Biochemist: The target is UPF0200 protein HA367_03895, from Euryarchaeota.
Target sequence: MIAVVGMPGSGKSEFVNIALSFGYRFISMGDIVREETVKRGYPLEESGKVAQMLRDKEGLDIIAILTLERISETQDGKFLIEGIRGIKEIERFRKEIDFFLVGIHTSPRIRFERLKNRGRVDDPKNFEDFYKRDLRELSWGLGEAFALSDVIIDNNGTFQDFRANIDKVAKKYEL
Starting binder: GKDARTESTFAKDGKIYALLRVKDDDDDDEYYIIYAYDDDGDVTYRKKLNKEEKNEIIRKLLR

Predicted structure:
């Protein structure tokens, strides 16, 4: 079982794509929250609010618990988990399953350039807005979760460089 | 109440898509929501679908 963590713009979606090609089944903790959002009668776009309500009422590891229940309902397979936001979720996972946590590192400078060049409406337009977003992610515990990674994969170069780094890690740890 | 379950996830053109199936307890009708993620896990695209629209989109994406 593997999980992936990284700051916005670090290449998590590319990592997920590659893992799917290796036969991993994908579980997004965000998808679990979106299911809960709809079940509770909230619009899908309010999933962040529902995530906070769940954590406030039931604890910081509640979404990890729901994810583990989803895993137990699926009889066989290798899983990739995405969406870890904090230490309490990692602790819950390590208590219940044997998993390998992959951190993806891309420097703030390169992540900013990637997001700026992408140019979506909600992407940061300047470094100050980018930095505020990073601080918000860190305040949710992403930096602590990243620090608990079993391996860190560099994504400061080309996609080809990133793919090669993933292949090395997969071979070394028999992923 | 409603029941909601992620029915599938798949990759296409460098993006991850999820298909959510929703069933309302008040009638037998069901609908779907397809959405895509970016690198920070934010939804960048979503669309509500009936069953016929869902079948058509799945055929196009899996071609």
């Amino acid at each position: 079982m593997i999980a992936v963590v990284g700051m916005p713009g670090s290449g998590k979606s590319e990592f997920v794509n590659i893992a799917l090609s290796f036969g991993y089944r994908f579980i997004s903790m965000g998808d679990i929250v979106r299911e809960e959002t709809v079940k509770r009668g909230y619009p899908l776009e309010e999933s962040g609010k529902v995530a906070q309500m769940l954590r406030d009422k039931e604890g910081l590891d509640i979404i990890a618990i729901l994810t583990l229940e989803r895993i137990s309902e699926t009889q066989d397979g290798k899983f990739l988990i995405e969406g870890i936001r904090g230490i309490k979720e990692i602790e819950r996972f390590r208590k219940e399953i044997d998993f390998f946590l992959v951190g993806i590192h891309t420097s703030p400078r390169i992540r900013f350039e990637r997001l700026k060049n992408r140019g979506r409406v909600d992407d940061p337009k300047n470094f100050e807005d980018f930095y505020k977003r990073d601080l918000r992610e860190l305040s949710w515990g992403l930096g602590e979760a990243f620090a608990l990674s079993d391996v860190i994969i560099d994504n400061n170069g080309t996609f080809q460089d990133f793919r090669a780094n993933i292949d090395k890690v997969a071979k070394k740890y028999e992923l | 109440g409603k029941d909601a379950r992620t029915e599938s996830t798949f990759a296409k053109d460098g993006k991850i898509y999820a298909l959510l199936r929703v069933k309302d307890d008040d009638d037998d009708d069901e609908y779907y929501i397809i959405y895509a993620y970016d690198d920070d896990g934010d939804v960048t695209y979503r669309k509500k679908l009936n069953k016929e629209e869902k079948n058509e989109i799945i055929r196009k994406l899996l071609r």
Every structure and every verdict on binding here comes from computation, not from an experiment.

Biochemist: The first design carries two mutations, tyrosine 45 to glutamate and arginine 46 to serine. In the parent, Tyr45 has no steady contact with the target, while Arg46 forms a salt bridge with the target's Glu45. Claim: this variant is a better binder than the parent. Agree or disagree?

Structural biologist: Agree; it is predicted to bind better, and it becomes the parent. The binder's new Glu45 still touches nothing steadily, and Ser46 only grazes the target's Leu44. Elsewhere, the backbone of Gly41 gains a hydrogen bond to the target's Arg34. The lost salt bridge was apparently dispensable, but these contacts don't fully explain the gain.

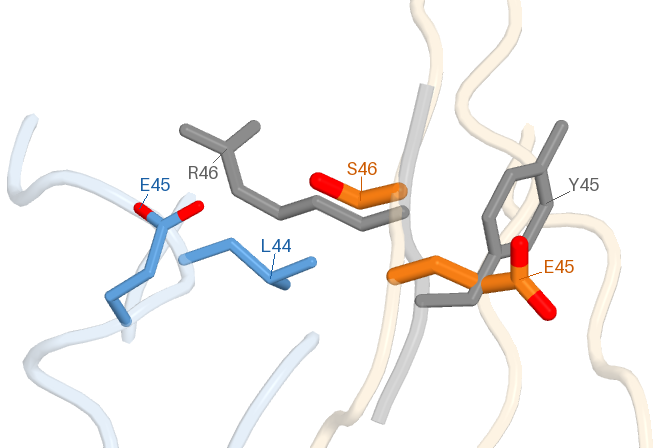
Arginine 46 to serine and tyrosine 45 to glutamate, with the old side chains in gray, the new ones in orange and the target's Leu44 and Glu45 in blue. Throughout, dashed lines are the polar contacts of just the one model drawn; a bond that most other predictions lack is treated as absent in the text.

Biochemist: Next come leucine 20 to glycine and aspartate 39 to tyrosine. Leu20 packs against the target's Glu35 and Val38. Asp39's side chain hydrogen-bonds to the backbone of the target's Gly9 through Ser13, and its own backbone bonds to Lys12. Please let me know whether this pair tends to improve or spoil binding.

Structural biologist: It is predicted to spoil it, by a large margin, so the parent stays. The model finds no placement it trusts, so no new contacts can be read. Tyrosine lacks the negative charge that aspartate offers this loop, which may matter, but the loss of Leu20's side chain could share the blame.

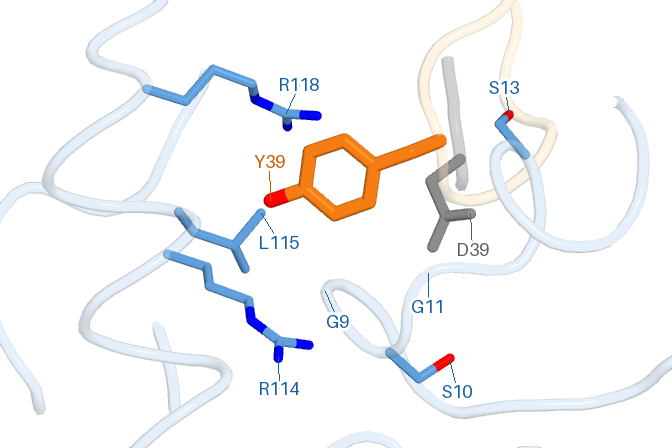
Aspartate 39 to tyrosine, near the target's Gly9, Ser10, Gly11, Ser13, Arg114, Leu115 and Arg118.

Biochemist: Now threonine 6 to aspartate with tyrosine 35 to lysine. Thr6 hydrogen-bonds to the target's Glu35 through both backbone and side chain. Tyr35 hydrogen-bonds to Asp31 and Arg34 and packs on Arg34 and Leu44. Does the pair confer improved recognition of the target?

Structural biologist: No, predicted recognition worsens greatly, and the parent is kept. Again the binder has no reliable position on the target. Lysine has no aromatic ring to lay against Arg34 and Leu44, and Asp6 would bring a negative charge towards Glu35. Either could plausibly hurt; the design can't separate them.

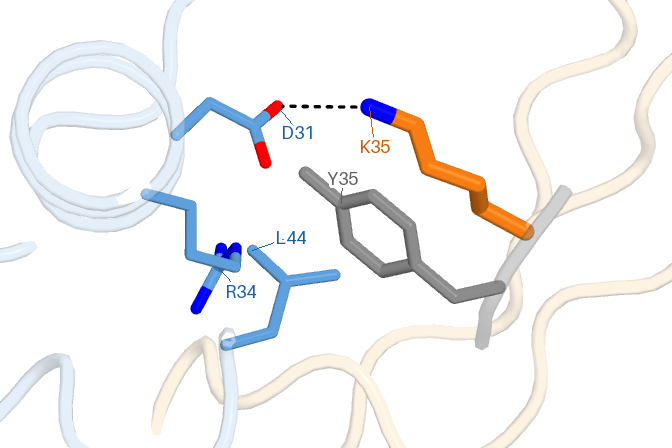
Tyrosine 35 to lysine, with the target's Asp31, Arg34 and Leu44.

Biochemist: Position 35 again, now tyrosine to arginine, together with aspartate 39 to proline. The parent's contacts are as before: Tyr35 on Asp31, Arg34 and Leu44, and Asp39 on the loop from Gly9 to Ser13. Is this a gain-of-affinity pair?

Structural biologist: No, it sharply reduces predicted affinity, and the parent doesn't change. No pose is dependable enough to show what the new residues touch. Arginine lacks tyrosine's ring and proline lacks aspartate's charge, so both sites probably lose something useful, in unknown proportions.

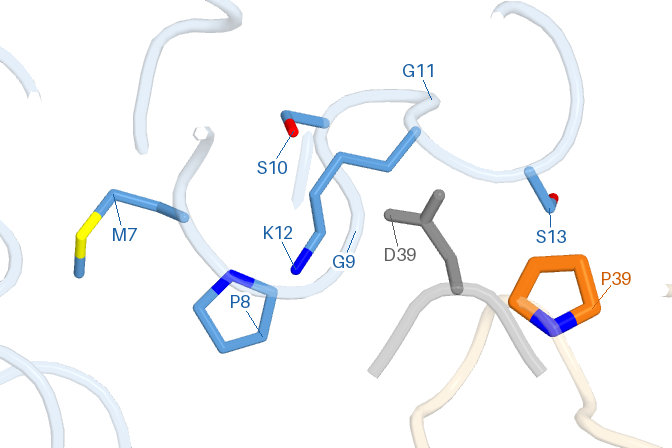
Aspartate 39 to proline, with the variant laid onto the earlier design's pose, near the target's Met7, Pro8, Gly9, Ser10, Gly11, Lys12 and Ser13.

Biochemist: Consider leucine 20 to tryptophan with aspartate 39 to leucine. Leu20 sits on the target's Glu35 and Val38; Asp39 holds the Gly9 to Ser13 loop. Does this strengthen how the binder holds onto the target?

Structural biologist: No, predicted binding gets much weaker, and the parent remains. The modelled complex is too uncertain for its contacts to be described. Leucine is uncharged and can't hydrogen-bond through its side chain, so it probably can't replace Asp39, though Trp20 may also contribute.

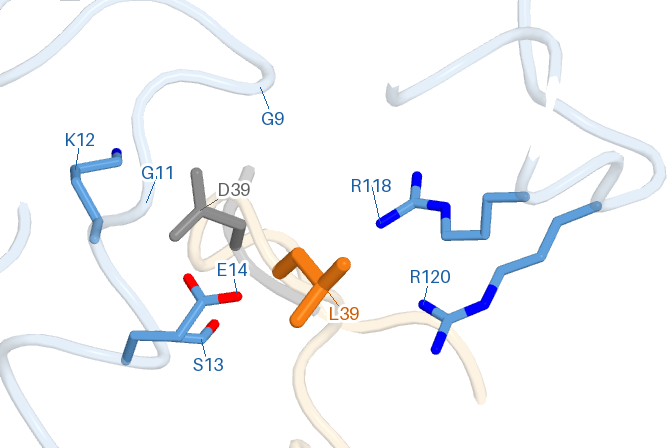
Aspartate 39 to leucine, with the target's Gly9, Gly11, Lys12, Ser13, Glu14, Arg118 and Arg120.

Biochemist: Two histidines next: threonine 6 to histidine and tyrosine 37 to histidine. Thr6 has its two kinds of hydrogen bond to the target's Glu35. Tyr37 packs on Phe26 and Asp31 and hydrogen-bonds to Asp31. Claim: this variant is a better binder than the parent. Agree or disagree?

Structural biologist: Disagree; it's predicted to be about equal, so the parent stays. His6 keeps both bonds to Glu35 and adds packing on it and Asp31. His37 keeps its Asp31 contacts but loses Phe26. Asp40 gains a salt bridge with Arg118, Gly14 and Ile16 reach Asn17, and Tyr35 loses its bond to Arg34. Gains and losses may simply offset.

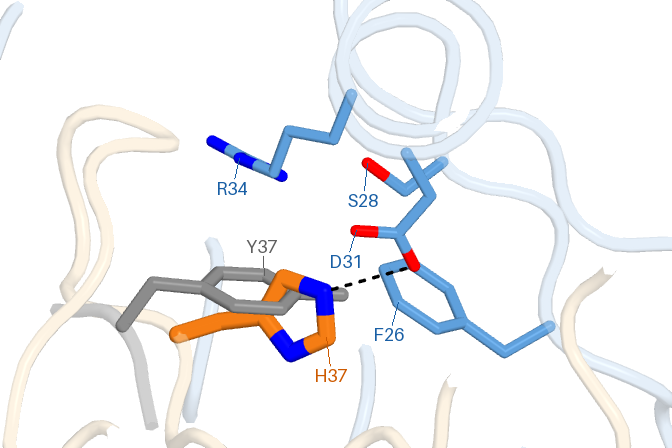
Tyrosine 37 to histidine, with the target's Phe26, Ser28, Asp31 and Arg34.

Biochemist: Then leucine 20 to glutamine and aspartate 42 to tryptophan. Leu20 packs on the target's Glu35 and Val38, and Asp42 makes a salt bridge with Arg133. Does this pair tend to improve or spoil binding?

Structural biologist: It is expected to spoil it, and the parent holds its place. Gln20 still packs on Glu35 and Val38, but Trp42 has only faint contact with Asp122 and Arg133. The missing charge pair with Arg133 is a likely reason, though glutamine's polarity on Val38 may also count.

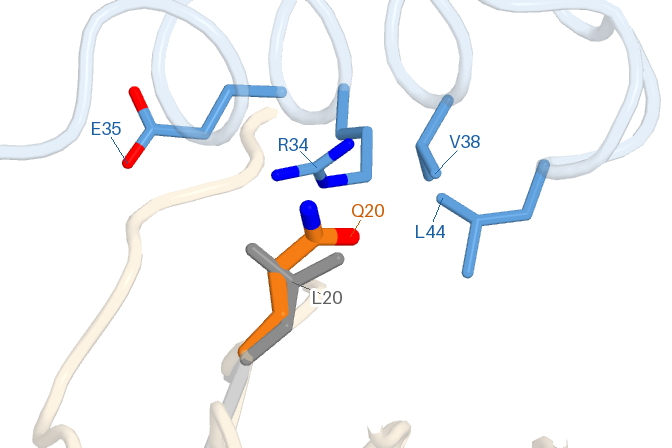
Leucine 20 to glutamine, with the target's Arg34, Glu35, Val38 and Leu44.

Biochemist: Lysine 2 to valine and alanine 36 to isoleucine are next. Lys2 brushes the target's Val38 and Lys39, and Ala36 has no steady contact. Does this confer improved recognition of the target?

Structural biologist: No, predicted recognition worsens, and the parent is retained. Val2 brushes the same two residues and Ile36 still touches nothing steadily. The one recorded loss is the hydrogen bond from Asp40's backbone to Arg85. That is thin evidence, and the contacts don't really explain the result.

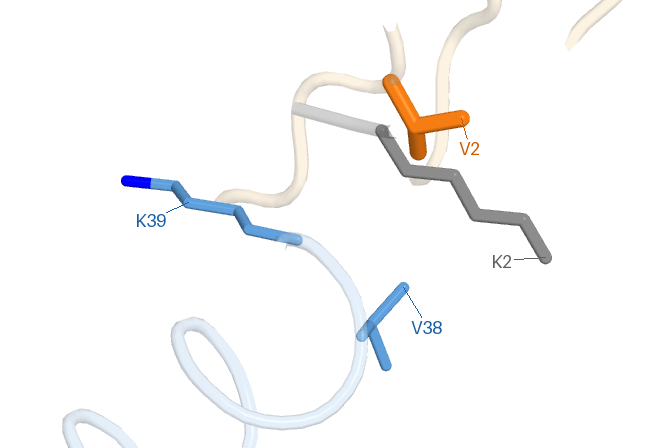
Lysine 2 to valine, with the target's Val38 and Lys39.

Biochemist: Valine 2 returns, this time with threonine 9 to asparagine. Lys2 has its faint contact with the target's Val38 and Lys39, and Thr9 packs on Phe26. Is this a gain-of-affinity pair?

Structural biologist: Yes, predicted affinity improves, and this design becomes the parent. Val2 touches what Lys2 did. Asn9 keeps Phe26 and adds a hydrogen bond to the target's Asp31, a plausible benefit from its polar side chain. There are costs: Tyr37 leaves Phe26, Asp40 loses its bond to Arg85, and Asp42 sits near the like-charged Asp122. Valine 2 can't be ruled out as a contributor.

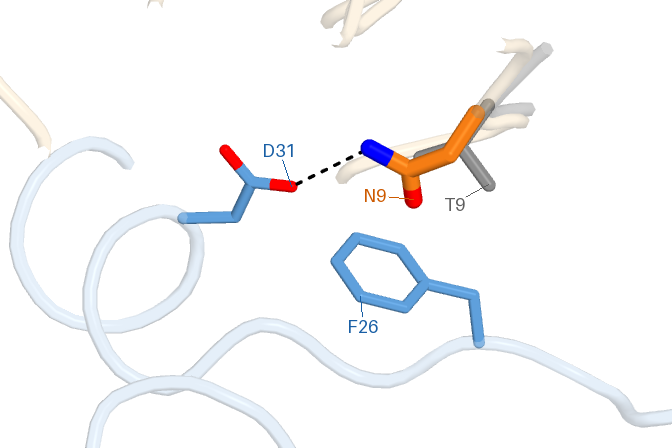
Threonine 9 to asparagine, with the target's Phe26 and Asp31.

Biochemist: On that parent, take alanine 4 to isoleucine and tyrosine 37 to aspartate. Ala4 packs on the target's Glu35 and Val38. Tyr37 hydrogen-bonds to Ser28 and Asp31 and packs on Asp31 and Arg34. Does this strengthen how the binder holds on?

Structural biologist: No, predicted binding gets much weaker, and the parent stays. Ile4 adds Arg34 to its contacts, and Asp37 finds a salt bridge with Arg133, but the whole binder shifts. Leu20 and Val22 come off Val38, and Tyr35 loses its bond to Asp31. An acid at 37 would probably be repelled by Asp31, which may drive the shift.

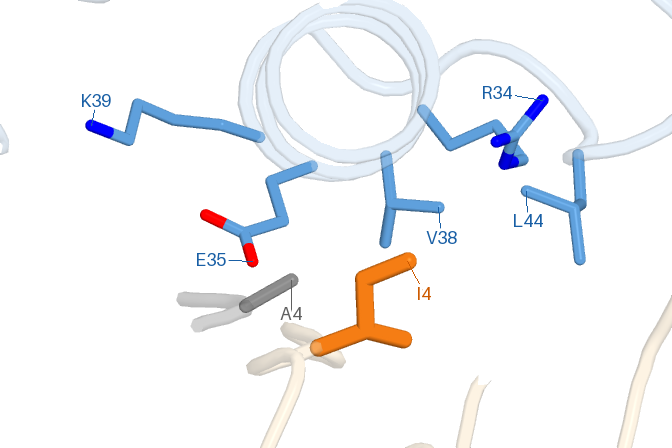
Alanine 4 to isoleucine, with the target's Arg34, Glu35, Val38, Lys39 and Leu44.

Biochemist: Two mutations to alanine: isoleucine 16 and aspartate 42. Ile16 packs on the target's Ser13, Val16 and Phe26. Asp42 lies near the like-charged Asp122. Claim: this variant is a better binder than the parent. Agree or disagree?

Structural biologist: Disagree; it is predicted to bind worse, and the parent is unchanged. Ala16 has only a weak contact with Arg120, and Ala42 has none. The binder moves: Asp40 picks up Arg85 and Arg136, and Gly14's backbone bonds to Arg120, but Ala11 leaves Asn17 and Tyr37 leaves Asp31. Alanine is probably too small to replace Ile16's greasy contact.

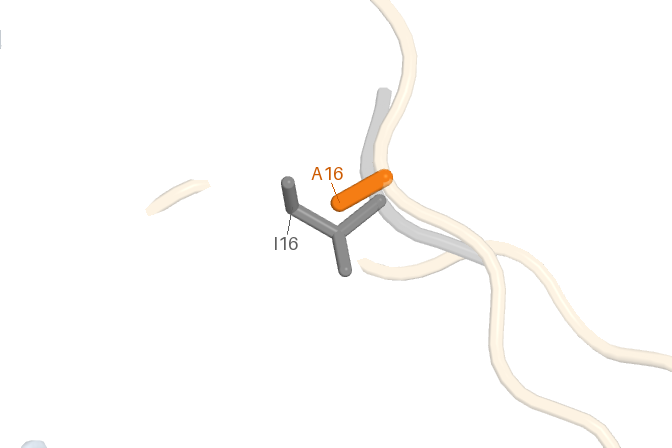
Isoleucine 16 to alanine, with the old binder laid onto the new pose; no target residue is close enough to be drawn.

Biochemist: Now alanine 18 to glycine and aspartate 38 to leucine. Ala18 lightly touches the target's Asp31. Asp38 packs on Arg118 and Arg120 and forms salt bridges with both. Would this tend to improve or spoil binding?

Structural biologist: The prediction is that it spoils it, so the parent stays. Gly18 makes no steady contact. Leu38 still packs on both arginines, but an uncharged side chain can't form salt bridges, and that is the likeliest cost. Asp42 also moves away from Asp122.

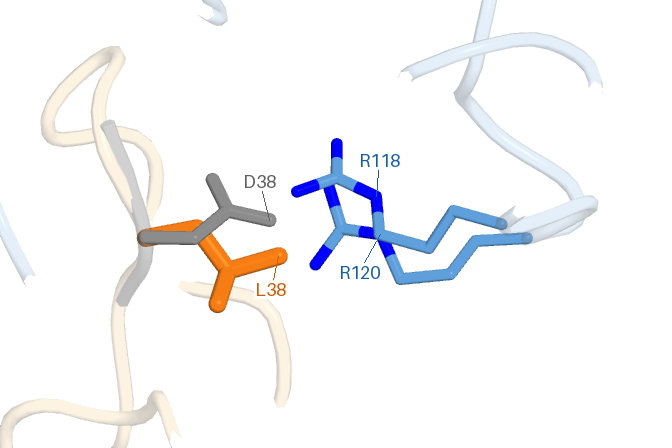
Aspartate 38 to leucine, with the target's Arg118 and Arg120.

Biochemist: Isoleucine 16 to asparagine comes with threonine 44 to tryptophan. Ile16 packs on the target's Ser13, Val16 and Phe26, and Thr44 packs on Arg120. Does the pair confer improved recognition?

Structural biologist: No, recognition is predicted to worsen, and the parent is kept. Asn16 hydrogen-bonds to Ser13 but gives up its packing, while Trp44 covers Arg120 and Asp122. Val43 reaches the target's Glu45, and Gly14's backbone reaches Arg120. Against that, Asp40 nears the like-charged Glu137, Ala11 loses Asn17 and Tyr37 loses Asp31. A polar side chain probably suits Val16 and Phe26 poorly.

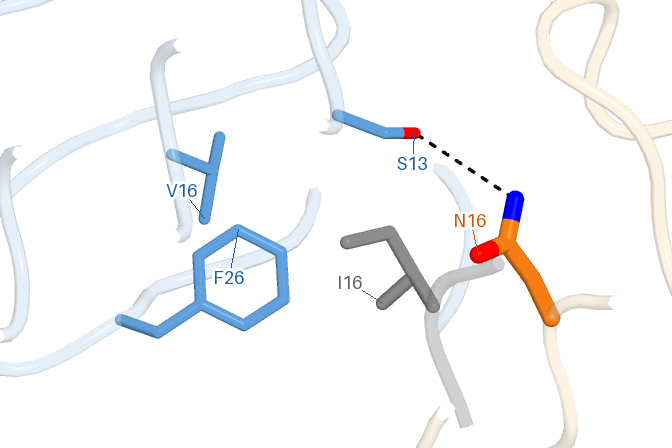
Isoleucine 16 to asparagine, with the target's Ser13, Val16 and Phe26.

Biochemist: Alanine 11 to threonine and valine 22 to leucine follow. Ala11 packs on the target's Asn17, and Val22 packs on Val38. Is this a gain-of-affinity pair?

Structural biologist: No, predicted affinity is essentially unchanged, so the parent stays. Thr11 adds a hydrogen bond to Asn17 while still packing there, and Leu22 still packs on Val38. Leu20, however, loses Val38, which may cancel the gain.

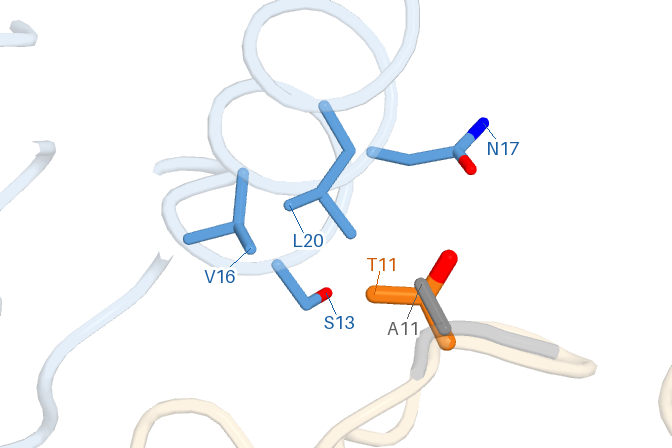
Alanine 11 to threonine, with the target's Ser13, Val16, Asn17 and Leu20.

Biochemist: Position 11 again, alanine to phenylalanine, with leucine 20 to methionine. Ala11 packs on the target's Asn17, and Leu20 on Glu35 and Val38. Does this strengthen how the binder holds onto the target?

Structural biologist: Yes, it is predicted to strengthen binding, and it becomes the parent. Phe11 still packs on Asn17, and Met20 adds Arg34 to Glu35 and Val38. The larger side chains probably cover more of the target, but which one matters more is unresolved.

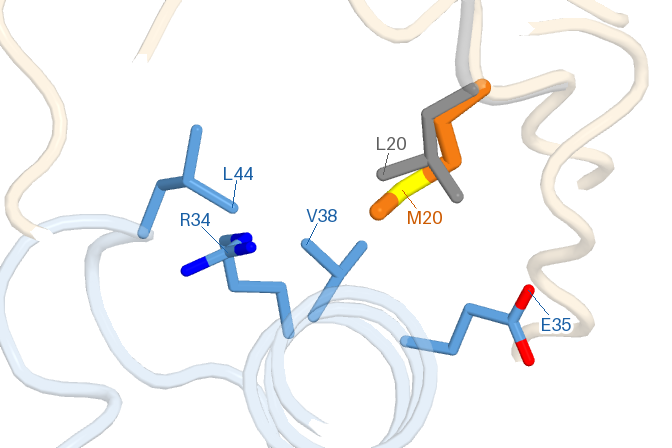
Leucine 20 to methionine, with the target's Arg34, Glu35, Val38 and Leu44.

Biochemist: On this new parent, try asparagine 9 to tyrosine and tyrosine 35 to glutamine. Asn9 packs on the target's Phe26 and hydrogen-bonds to Asp31. Tyr35 hydrogen-bonds to Asp31 and Arg34 and packs on Arg34 and Leu44. Claim: this variant is a better binder than the parent. Agree or disagree?

Structural biologist: Disagree; it is predicted to bind far worse, and the parent stands. Tyr9 actually gains contacts, packing on Phe26, Ser28 and Asp31 and bonding to the last two. Gln35 merely skims Arg34 and Leu44, though Ile33 now packs on Leu44. The backbone bonds from Gly14 to Ser13 and from Gly41 to Arg34 disappear. Losing the ring at 35 is the likelier culprit, though not an isolated one.

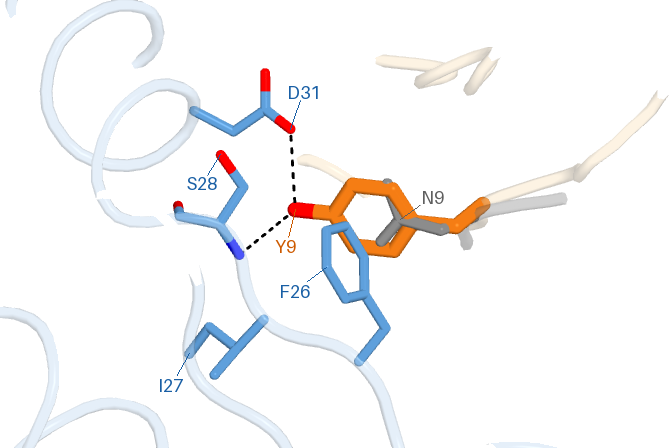
Asparagine 9 to tyrosine, with the target's Phe26, Ile27, Ser28 and Asp31.

Biochemist: So which design is the overall best?

Structural biologist: The one that brought in Phe11 and Met20, on top of Val2, Asn9, Glu45 and Ser46. It is predicted to bind far better than the starting design.
Final binder: GVDARTESNFFKDGKIYALMRVKDDDDDDEYYIIYAYDDDGDVTESKKLNKEEKNEIIRKLLR

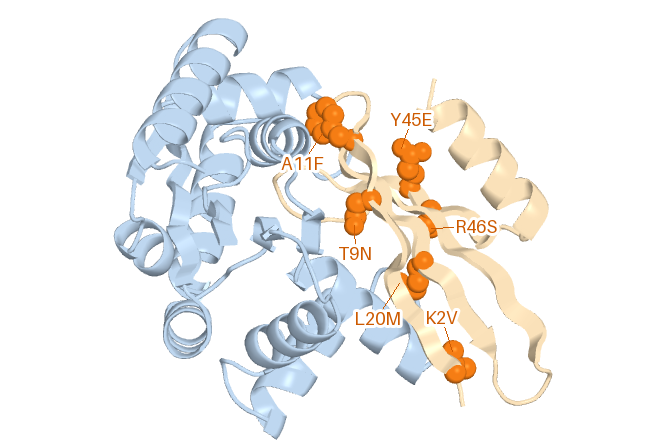
The whole final complex, with the target in pale blue, the binder in pale orange and the side chains that differ from the start as orange spheres.

Biochemist: What, then, does this target want from a binder?

Structural biologist: The predictions favor three things.

First, an aromatic, hydrogen-bonding residue at 35, against the target's Asp31, Arg34 and Leu44. Lysine, arginine and glutamine there all come with large losses, each beside a second mutation. At 37, tyrosine or histidine looks acceptable, while aspartate, close to Asp31, looks risky.

Second, acids facing the target's loops and arginines. Keep Asp39 on the Gly9 to Ser13 loop: tyrosine, proline and leucine all appear in designs that fare far worse, though never alone. Asp38 suits Arg118 and Arg120, and Asp40 pairs with Arg133. Asp42 can pair with Arg133 too, but the case for it is weaker, since it sometimes sits near Asp122 instead.

Third, well-fitted packing along the strands. Position 16 favors a greasy side chain such as isoleucine over alanine or asparagine. Position 20 favors a flexible, greasy one such as methionine on Arg34, Glu35 and Val38; glycine, tryptophan and glutamine all appear in losing pairs. Position 11 tolerates threonine and may profit from phenylalanine. At 9, asparagine serves both Phe26 and Asp31. At 6, threonine or histidine can bond to Glu35, where an added acid is a poor bet.

Finally, don't assume every salt bridge is precious: the one from Arg46 to the target's Glu45 is given up in a design predicted to bind better. Because the mutations come in pairs, these remain leanings, best checked one mutation at a time.